# A minibinder interface on a Nocardia PIN domain

An exposed methionine stands out at this site on a PIN domain-containing protein from Nocardia, at one end of a hydrophobic surface bordered by charged side chains.

Target sequence: MILYLDASAIVTETTGRPPARALSAYMKRNLSARLATSVIGFVESVRGCADYGDYPGLMRDLDNRYAKIPVTDRICDLATYLPRRMKSADAIHLASAMQLERELLALVTYDDQMADVAHQLGLPVAMPGKE

Starting minibinder, 91 residues: GVEAFLASVEDEEDRAELEDLIEIFAREAAASGLPEDAFPPTEDEMLEFLQAYLRIKESEEQGEDVRKQFAIVGNFLNTLFERYQAAKAAQ

Computed backbone of the complex, before any changes:
Amino acid sequence: MILYLDASAIVTETTGRPPARALSAYMKRNLSARLATSVIGFVESVRGCADYGDYPGLMRDLDNRYAKIPVTDRICDLATYLPRRMKSADAIHLASAMQLERELLALVTYDDQMADVAHQLGLPVAMPGKE
Amino acid sequence: GVEAFLASVEDEEDRAELEDLIEIFAREAAASGLPEDAFPPTEDEMLEFLQAYLRIKESEEQGEDVRKQFAIVGNFLNTLFERYQAAKAAQ
């Protein structure tokens, strides 16, 4: 089983900003699950964390901790069927999580739009500490 | 080159974001403990990445299909992670 975290979740876990306590507790309850994100999520996470502090070597730490899902042609094709108002990177996260199919334990995100679309698609979604 | 491309970017926020990305990769290379030439992208690789990244952002405003630009971004990141892993394994 795999927990897929988008950049909003990774930034929350890394920076310790609210709701990081709920996220940490959720991840501890699911320690047997492997962690994954998109390769684009690494760049987004490093940029996002920079607003809150200095995190030297974060890309290396993420590489050690998360499996990186490549942005394949199939993922790009899936993303074109998602709502056009959705940011392109968010659509890549959703499409990447969709390809995990039965291996996906949850998509972990704090982006309301991503969560709403994921719900409509029948994907399991977690927003620990935010409902 | 990269400097000429940055100078051509009219939107100050877009230009600042691209400059932040360049700095991020430079800081990652510096923090890596790896040989100077092992991790950072070449200037040509960086230029292609920045152009694709900006085009994706512009298309979000216009709703255009940017499948090829995402493939360029993905390949760039995969290449960097492969270099990082290879250099780390050599240590």
């Amino acid at each position: 089983m795999i927990l897929y975290l988008d950049a909003s979740a990774i930034v929350t876990e890394t920076t310790g900003r609210p709701p990081a306590r709920a996220l940490s507790a959720y991840m501890k309850r699911n320690l047997s699950a492997r962690l994954a994100t998109s390769v684009i999520g690494f760049v987004e996470s490093v940029r996002g964390c920079a607003d809150y502090g200095d995190y030297p070597g974060l890309m290396r730490d993420l590489d050690n901790r998360y499996a990186k899902i490549p942005v394949t042609d199939r993922i790009c094709d899936l993303a074109t069927y998602l709502p056009r108002r959705m940011k392109s990177a968010d659509a890549i996260h959703l499409a990447s999580a969709m390809q995990l199919e039965r291996e996906l334990l949850a998509l972990v995100t704090y982006d309301d739009q991503m969560a709403d679309v994921a719900h409509q698609l029948g994907l399991p979604v977690a927003m620990p500490g935010k409902e | 080159g990269v400097e000429a491309f940055l100078a051509s970017v009219e939107d100050e926020e877009d230009r600042a974001e691209l400059e932040d990305l360049i700095e991020i990769f430079a800081r990652e290379a510096a923090a890596s403990g790896l040989p100077e030439d092992a991790f950072p992208p070449t200037e040509d690789e960086m230029l292609e990445f920045l152009q694709a990244y900006l085009r994706i952002k512009e298309s979000e405003e216009q709703g255009e299909d940017v499948r090829k630009q995402f493939a360029i971004v993905g390949n760039f990141l995969n290449t960097l992670f492969e270099r990082y892993q290879a250099a780390k394994a050599a240590q």

All structures here are computed, and every binding outcome is a prediction drawn from a modelled interface, not a measurement.

At the start, binder helix 2 runs past target R47 and M59. Binder helix 4 stretches from a pocket around target C76, S88 and I92 to a patch around target V39 and F42. Edited positions always belong to the binder, and each trial is built on and compared with the reference, the best design so far.

## The pocket and the hydrophobic ridge

Trial 1 changes F to M at position 70 and L to G at position 77, both in helix 4, and is predicted to impair binding. Binder M70 keeps target S88 and I92 but loses C76, while G77 only grazes target V39, where leucine covered V39 and I40. Thinner hydrophobic packing is a likely cause, and glycine may also loosen the helix.

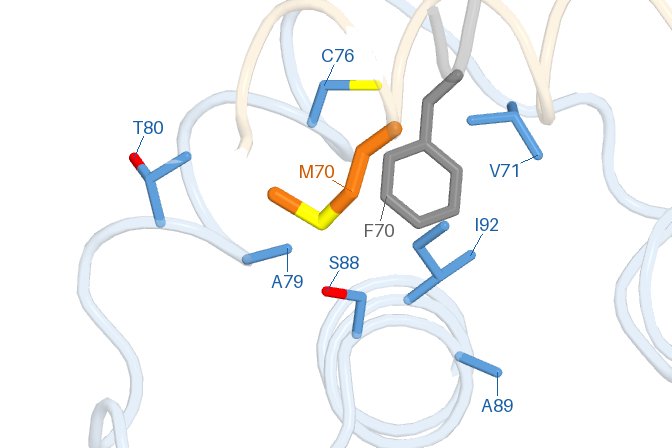
F to M at position 70, with the old side chain gray, the new one orange, and target residues including C76, S88 and I92 blue. Only one of the repeated predictions is pictured each time, with dashes for its possible hydrogen bonds; the discussion ignores those that don't recur across predictions.

In trial 2, F to W at position 70 with Q to R at position 85 is predicted to improve binding. The larger ring gives up target C76 but adds I40, A89 and a hydrogen bond to S88. Farther along helix 4, R85 replaces a hydrogen bond to target D63 with a salt bridge, though it lies near the positive target K68. Either edit could be responsible, and both enter the reference.

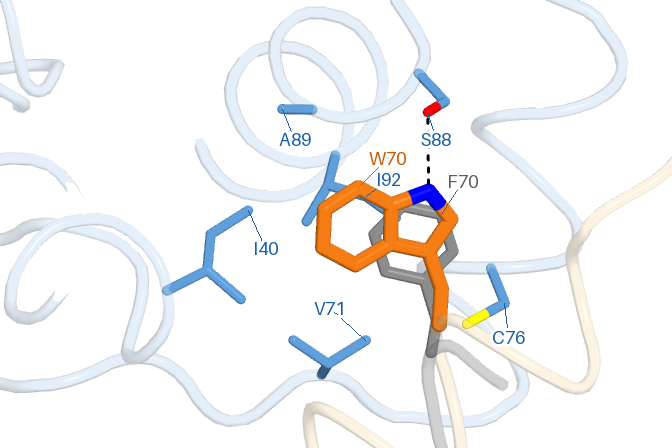
F to W at position 70, among target I40, S88, A89 and I92.

Trial 3 pairs E to N at position 28, in helix 2, with L to F at position 77, and is predicted to diminish binding. N28 preserves the hydrogen bonds to the target backbone at L58 and M59, but binder A31 loses its bond to target R60. F77 trades target V39 and I40 for F42, suggesting that a ring fits this ridge less well than leucine. Neither edit is kept.

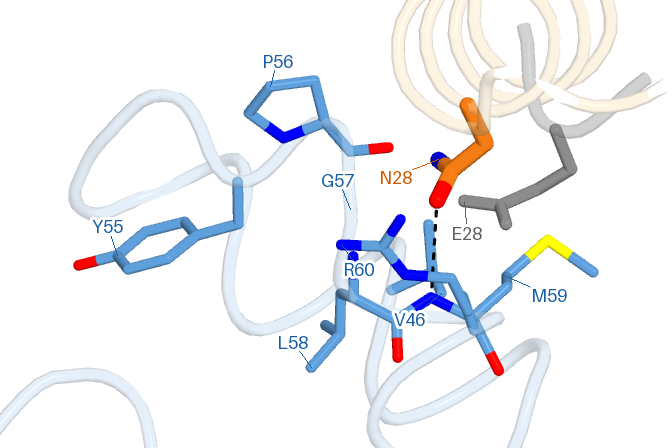
E to N at position 28, beside target P56, L58 and M59.

R to E at position 67 and L to F at position 77, the helix 4 edits of trial 4, are predicted to impair binding. The charge reversal removes a salt bridge to target D77 and packing against C76, while F77 again misses target I40. Both losses plausibly contribute, and the reference stands.

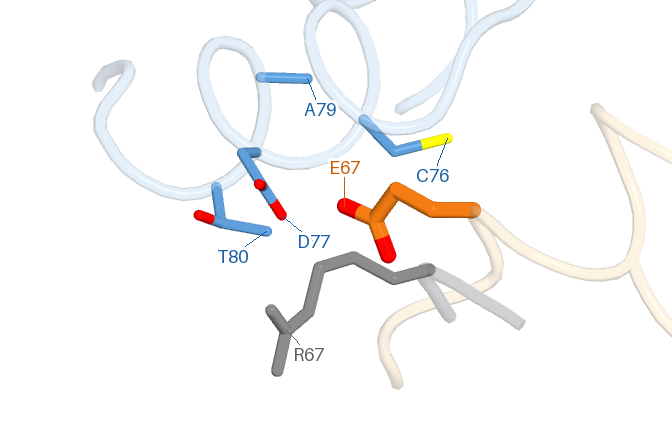
R to E at position 67, near target C76, D77 and T80.

Trial 5 combines E to N at position 28, K to N at position 57 and W to F at position 70, and is predicted to boost binding greatly. The binder shifts on the target. The restored F70 nestles among target C76, A79, T80, S88, A91 and I92, and N57 in helix 3 hydrogen-bonds to target S88, where lysine had no lasting contact.

Helix 2 moves too: N28 now bonds to the backbone of target V43, and binder E23 and R27 take over target R47 from E17 and L21. The gain may belong to this whole arrangement, since no edit is isolated. All three carry forward.

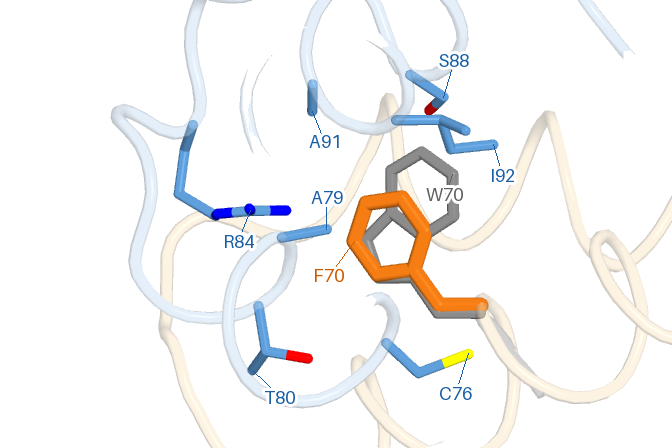
W to F at position 70, among target C76, A79, T80, A91 and I92, with the old binder laid onto the new pose.

## Backbone contacts and the charged rim

Trial 6 changes Y to I at position 53, N to K at position 78 and F to V at position 81, and is predicted to impair binding severely. In the reference, Y53 in helix 3 and N78 in helix 4 bond to the target backbone at A89 and V71, respectively, while F81 rests against target V39, F42 and K68. The variant docks differently, with all three positions facing other residues, and is discarded.

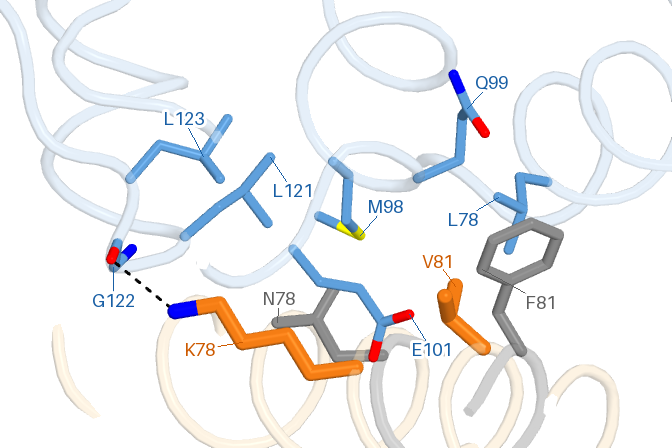
F to V at position 81 and N to K at position 78, near target L78, M98, E101 and G122, with the old binder superimposed.

In trial 7, Y to S at position 53 plus N to S at position 78 is predicted to diminish binding sharply. The model finds no reliable placement for the binder. Serine may be too short to reach target V71 as asparagine does, but the loss of the tyrosine confounds that reading. Both edits are dropped.

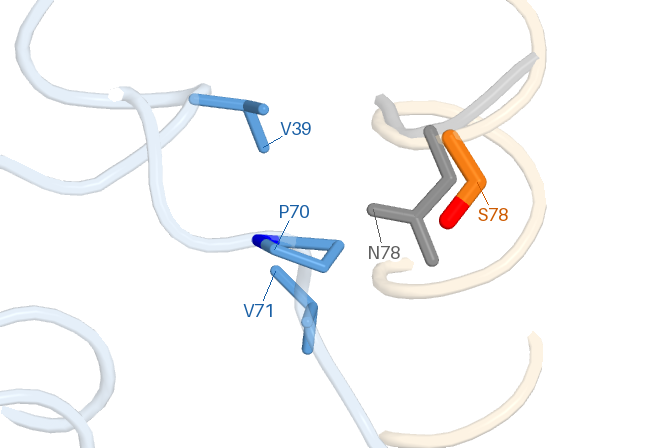
N to S at position 78, overlaid on the reference pose beside target P70 and V71.

Trial 8, E to M at position 23 in helix 2 and L to M at position 77, is predicted to impair binding. M23 lets go of target R47, while M77 keeps target I40 and adds V43. Binder Q62 also slips off target T80. The added hydrophobic contact apparently fails to offset these losses, and the reference is unchanged.

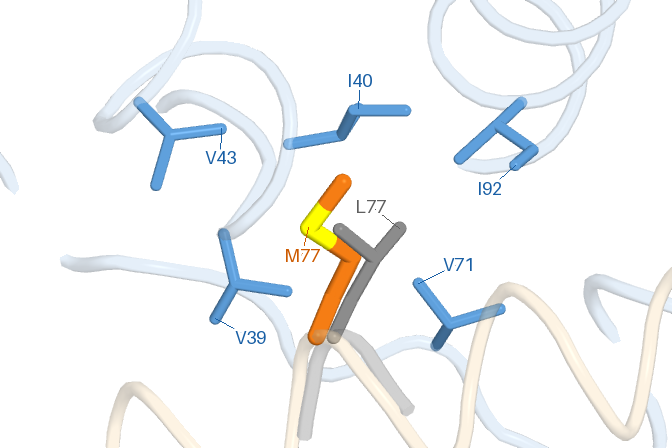
L to M at position 77, near target V39, I40 and V43.

Y to Q at position 53 and R to D at position 67 make up trial 9, which is predicted to diminish binding greatly. No dependable complex emerges, and neither edit is kept. Binder R67 had paired with target D77, so an aspartate here probably turns attraction into repulsion, on top of any cost of removing the Y53 ring from target S88.

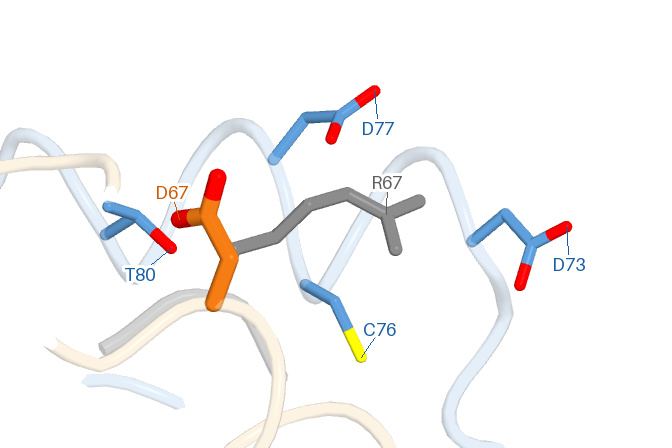
R to D at position 67, overlaid on the reference pose near target D73, D77 and T80.

Trial 10 changes Y to A at position 53 and G to Y at position 63, and is predicted to leave binding about the same. A53 merely brushes target S88 and loses the bond to A89. In the loop before helix 4, Y63 takes over packing on target T80 and Y81 from binder Q62. Either Y53 is dispensable or the new contacts compensate for it. The reference stays.

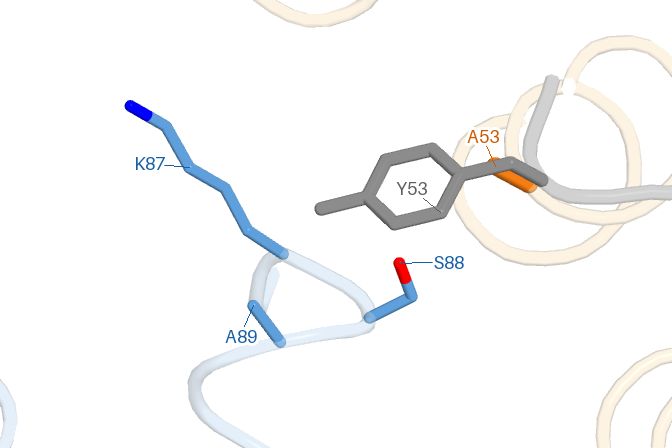
Y to A at position 53, beside target K87, S88 and A89.

With G to L at position 63 and K to W at position 88, trial 11 is predicted to impair binding strongly. L63 lies against target T80 and Y81, and W88, late in helix 4, covers target M59, R60 and D63, where lysine made little contact. However, binder A31 and S32 lose target M59, and Q62 loses target T80. The bulkier residues may displace useful neighbours, and neither is retained.

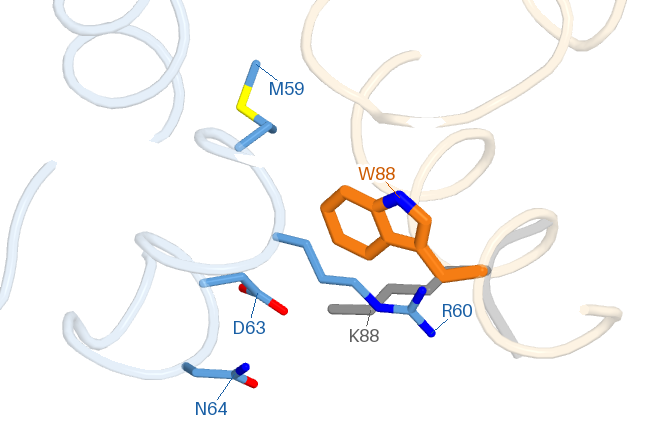
K to W at position 88, near target M59, R60 and D63.

Trial 12 changes R to E at both positions 27 and 67 and is predicted to diminish binding severely. The binder's placement becomes uncertain. In the reference, R27 in helix 2 leans on target R47 and R67 pairs with target D77. Repulsion from D77 would fit the other acidic variants at position 67, though position 27 may share the blame. Both arginines stay.

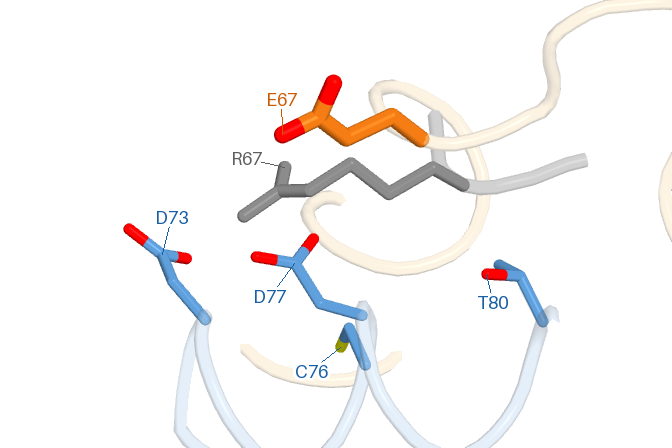
R to E at position 67, with target D73, C76, D77 and T80.

## The loop and the edges of the site

In trial 13, A to S at position 31, S to D at position 32 and E to Y at position 60 are together predicted to impair binding greatly. In helix 2, S31 loses target M59, while D32 keeps it and bonds to the target R60 backbone. Loop residue Y60 reaches target A79 and M86. The cost may lie elsewhere, as binder E23 and R27 leave target R47 and N28 loses its bond to target V43. The edits are set aside.

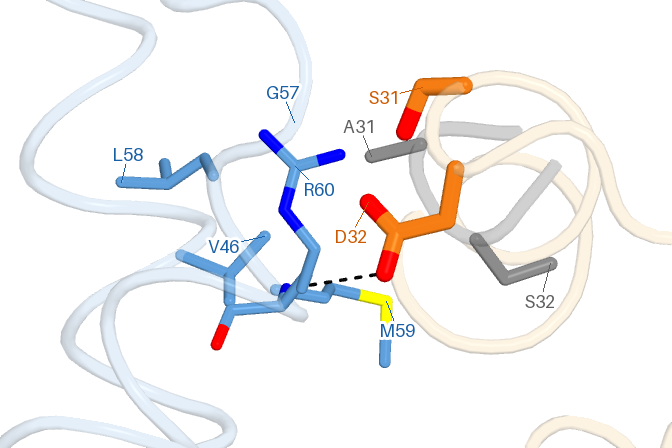
S to D at position 32 and A to S at position 31, near target G57, M59 and R60.

Trial 14 makes E to D at position 61, in the loop, and G to L at position 74, in helix 4, and is predicted to diminish binding sharply. The original residues only skim target R84 and V71, respectively, and the variant cannot be placed with confidence. Leucine may lack room beside V71, but the contacts do not settle the cause. The reference holds.

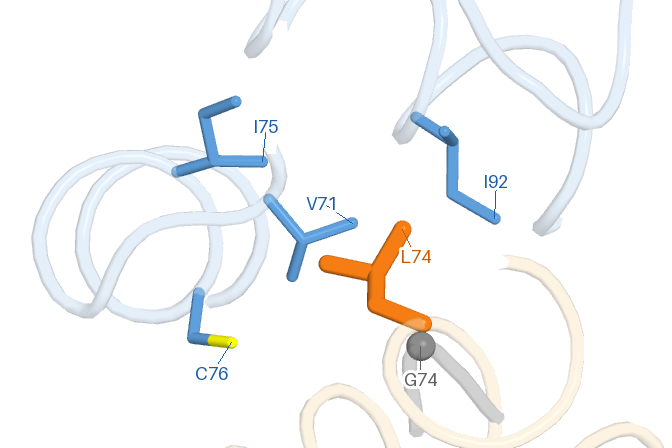
G to L at position 74, near target V71, I75, C76 and I92.

Q to Y at position 62 with N to K at position 78, trial 15, is predicted to impair binding severely. Loop residue Q62 had bonded to the target backbone at Y81 and L82, and N78 at V71. Those bonds vanish as the binder adopts another pose, leaving K78 without a stable partner. One or both amides may help locate the binder, and both remain in the reference.

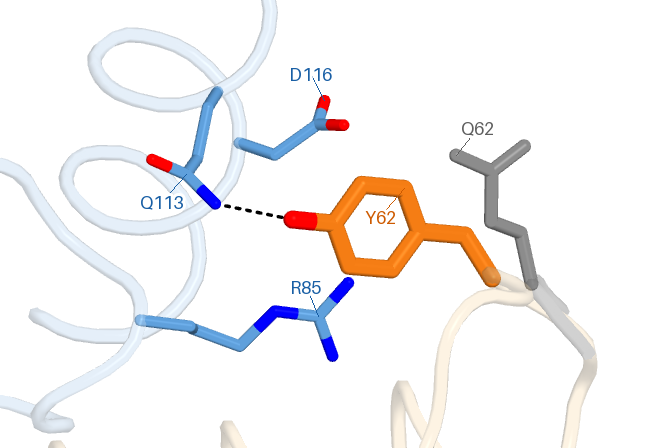
Q to Y at position 62, near target R85, Q113 and D116, with the old binder superimposed.

## Around target F42 and R47

Trial 16 changes E to N at position 23 and F to Y at position 81 and is predicted to improve binding. Binder Y81 retains the ring's packing against target V39, F42 and K68 and adds hydrogen bonds to D63 and K68. N23 makes only glancing contact with target R47, while binder R27 gains a salt bridge to target D51. A hydroxyl at the polar edge of a hydrophobic patch is a plausible explanation, though it is not tested alone. Both edits join the reference.

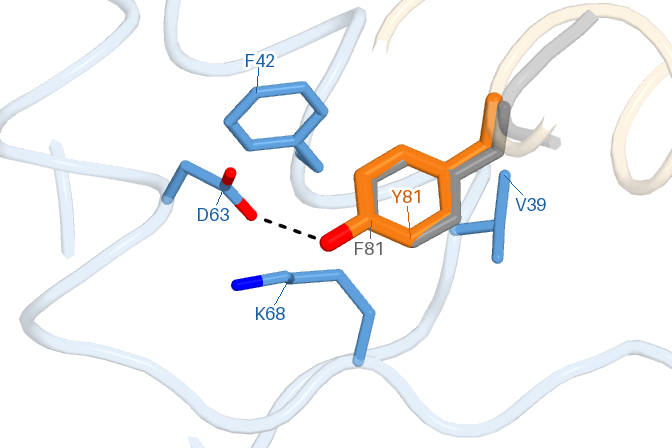
F to Y at position 81, among target V39, F42, D63 and K68.

In trial 17, the helix 2 edits E to Q at position 17 and D to Y at position 20 are predicted to diminish binding greatly. The model gives no convincing docked arrangement. E17 had hardly reached target K87, whereas D20 formed a salt bridge with target R47, making that the likelier loss. Neither edit carries forward.

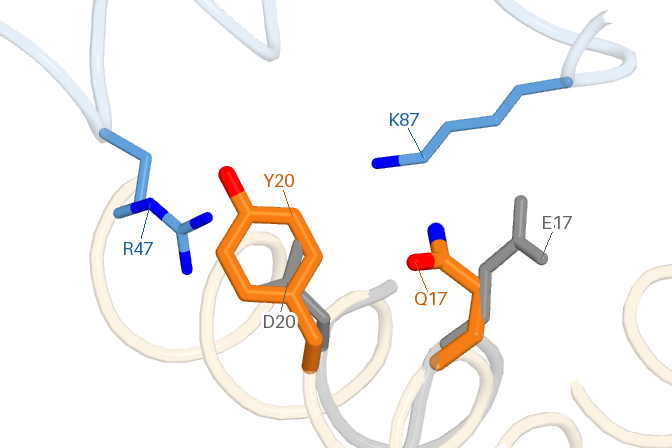
D to Y at position 20 and E to Q at position 17, overlaid on the reference pose near target R47 and K87.

Trial 18, N to Q at position 78 with Y to N at position 81, is predicted to impair binding strongly. Again the binder has no trustworthy placement. Glutamine may be too long for the backbone bond at target V71, and asparagine is unlikely to replace a ring against target V39 and F42. The reference is retained.

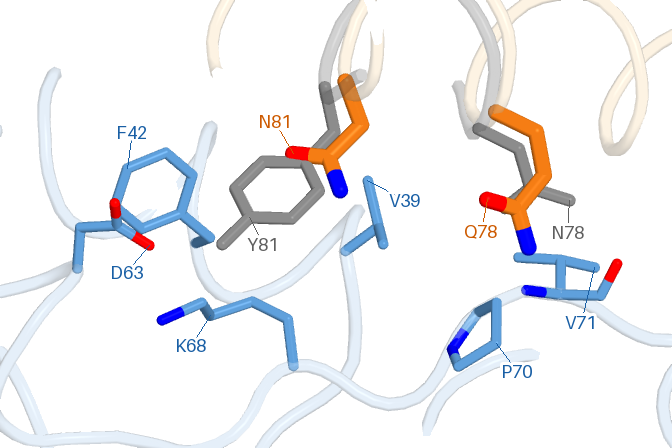
Y to N at position 81 and N to Q at position 78, overlaid on the reference pose near target F42, D63, K68 and V71.

F to M at position 70 and Y to F at position 81, in trial 19, are predicted to diminish binding sharply. M70 holds only target S88 and I92 in the pocket, and F81 lacks the hydrogen bonds to target D63 and K68. Binder R27 also loses target R47 and D51, and N28 its bond to target V43. An underfilled pocket probably compounds the missing hydroxyl, and both edits are dropped.

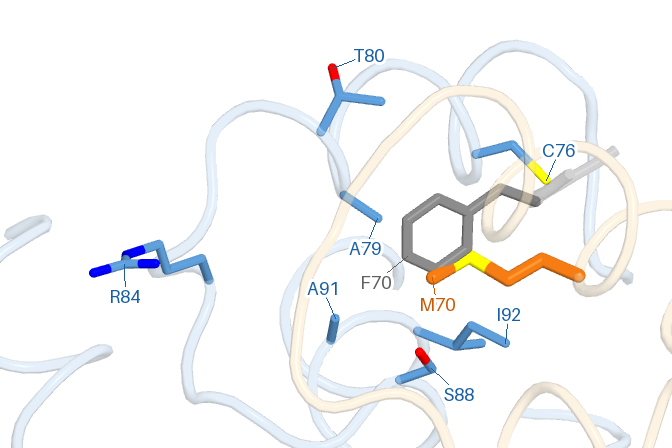
F to M at position 70, among target C76, A79, T80, S88 and I92.

## The whole interface

The best design overall comes from trial 16 and is predicted to bind far better than the start. It carries E to N at positions 23 and 28, K to N at position 57, F to Y at position 81 and Q to R at position 85.

Final sequence: GVEAFLASVEDEEDRAELEDLINIFARNAAASGLPEDAFPPTEDEMLEFLQAYLRINESEEQGEDVRKQFAIVGNFLNTLYERYRAAKAAQ

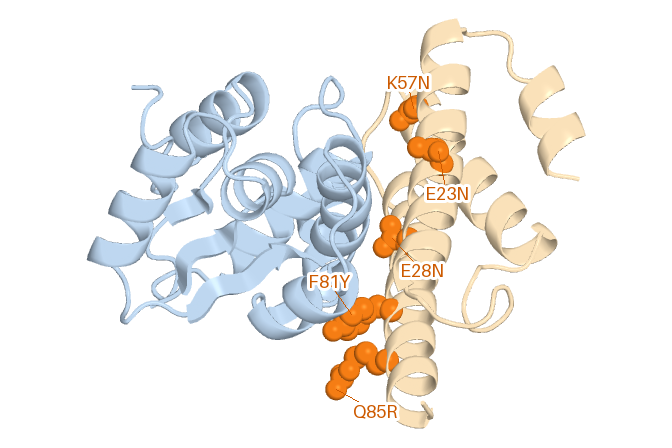
The final complex, with the target pale blue, the binder pale orange, and side chains that differ from the start as orange spheres.

Because every trial combines edits, preferences at single positions remain inferences. The predictions favor an interface carried by helix 4, with aromatic rings at binder positions 70 and 81. In the final pose, phenylalanine at 70 fills the pocket around target C76, A91 and I92, and tyrosine at 81 covers target V39 and F42 while bonding to D63 and K68. Along the same helix, they favor arginine at 67 opposite target D77, leucine at 77 against target I40, and asparagine at 78 for the backbone of target V71.

Around that core, the favored side chains are polar: glutamine at binder position 62 and asparagine at 28 for target backbone bonds, aspartate at 20 for target R47, and arginine at 27 for target D51. The predictions argue against acids at binder position 67, methionine at 70, and replacing L77 or N78. They also suggest caution with bulk at positions 74 and 88, since a larger side chain may disturb more of the interface than it adds.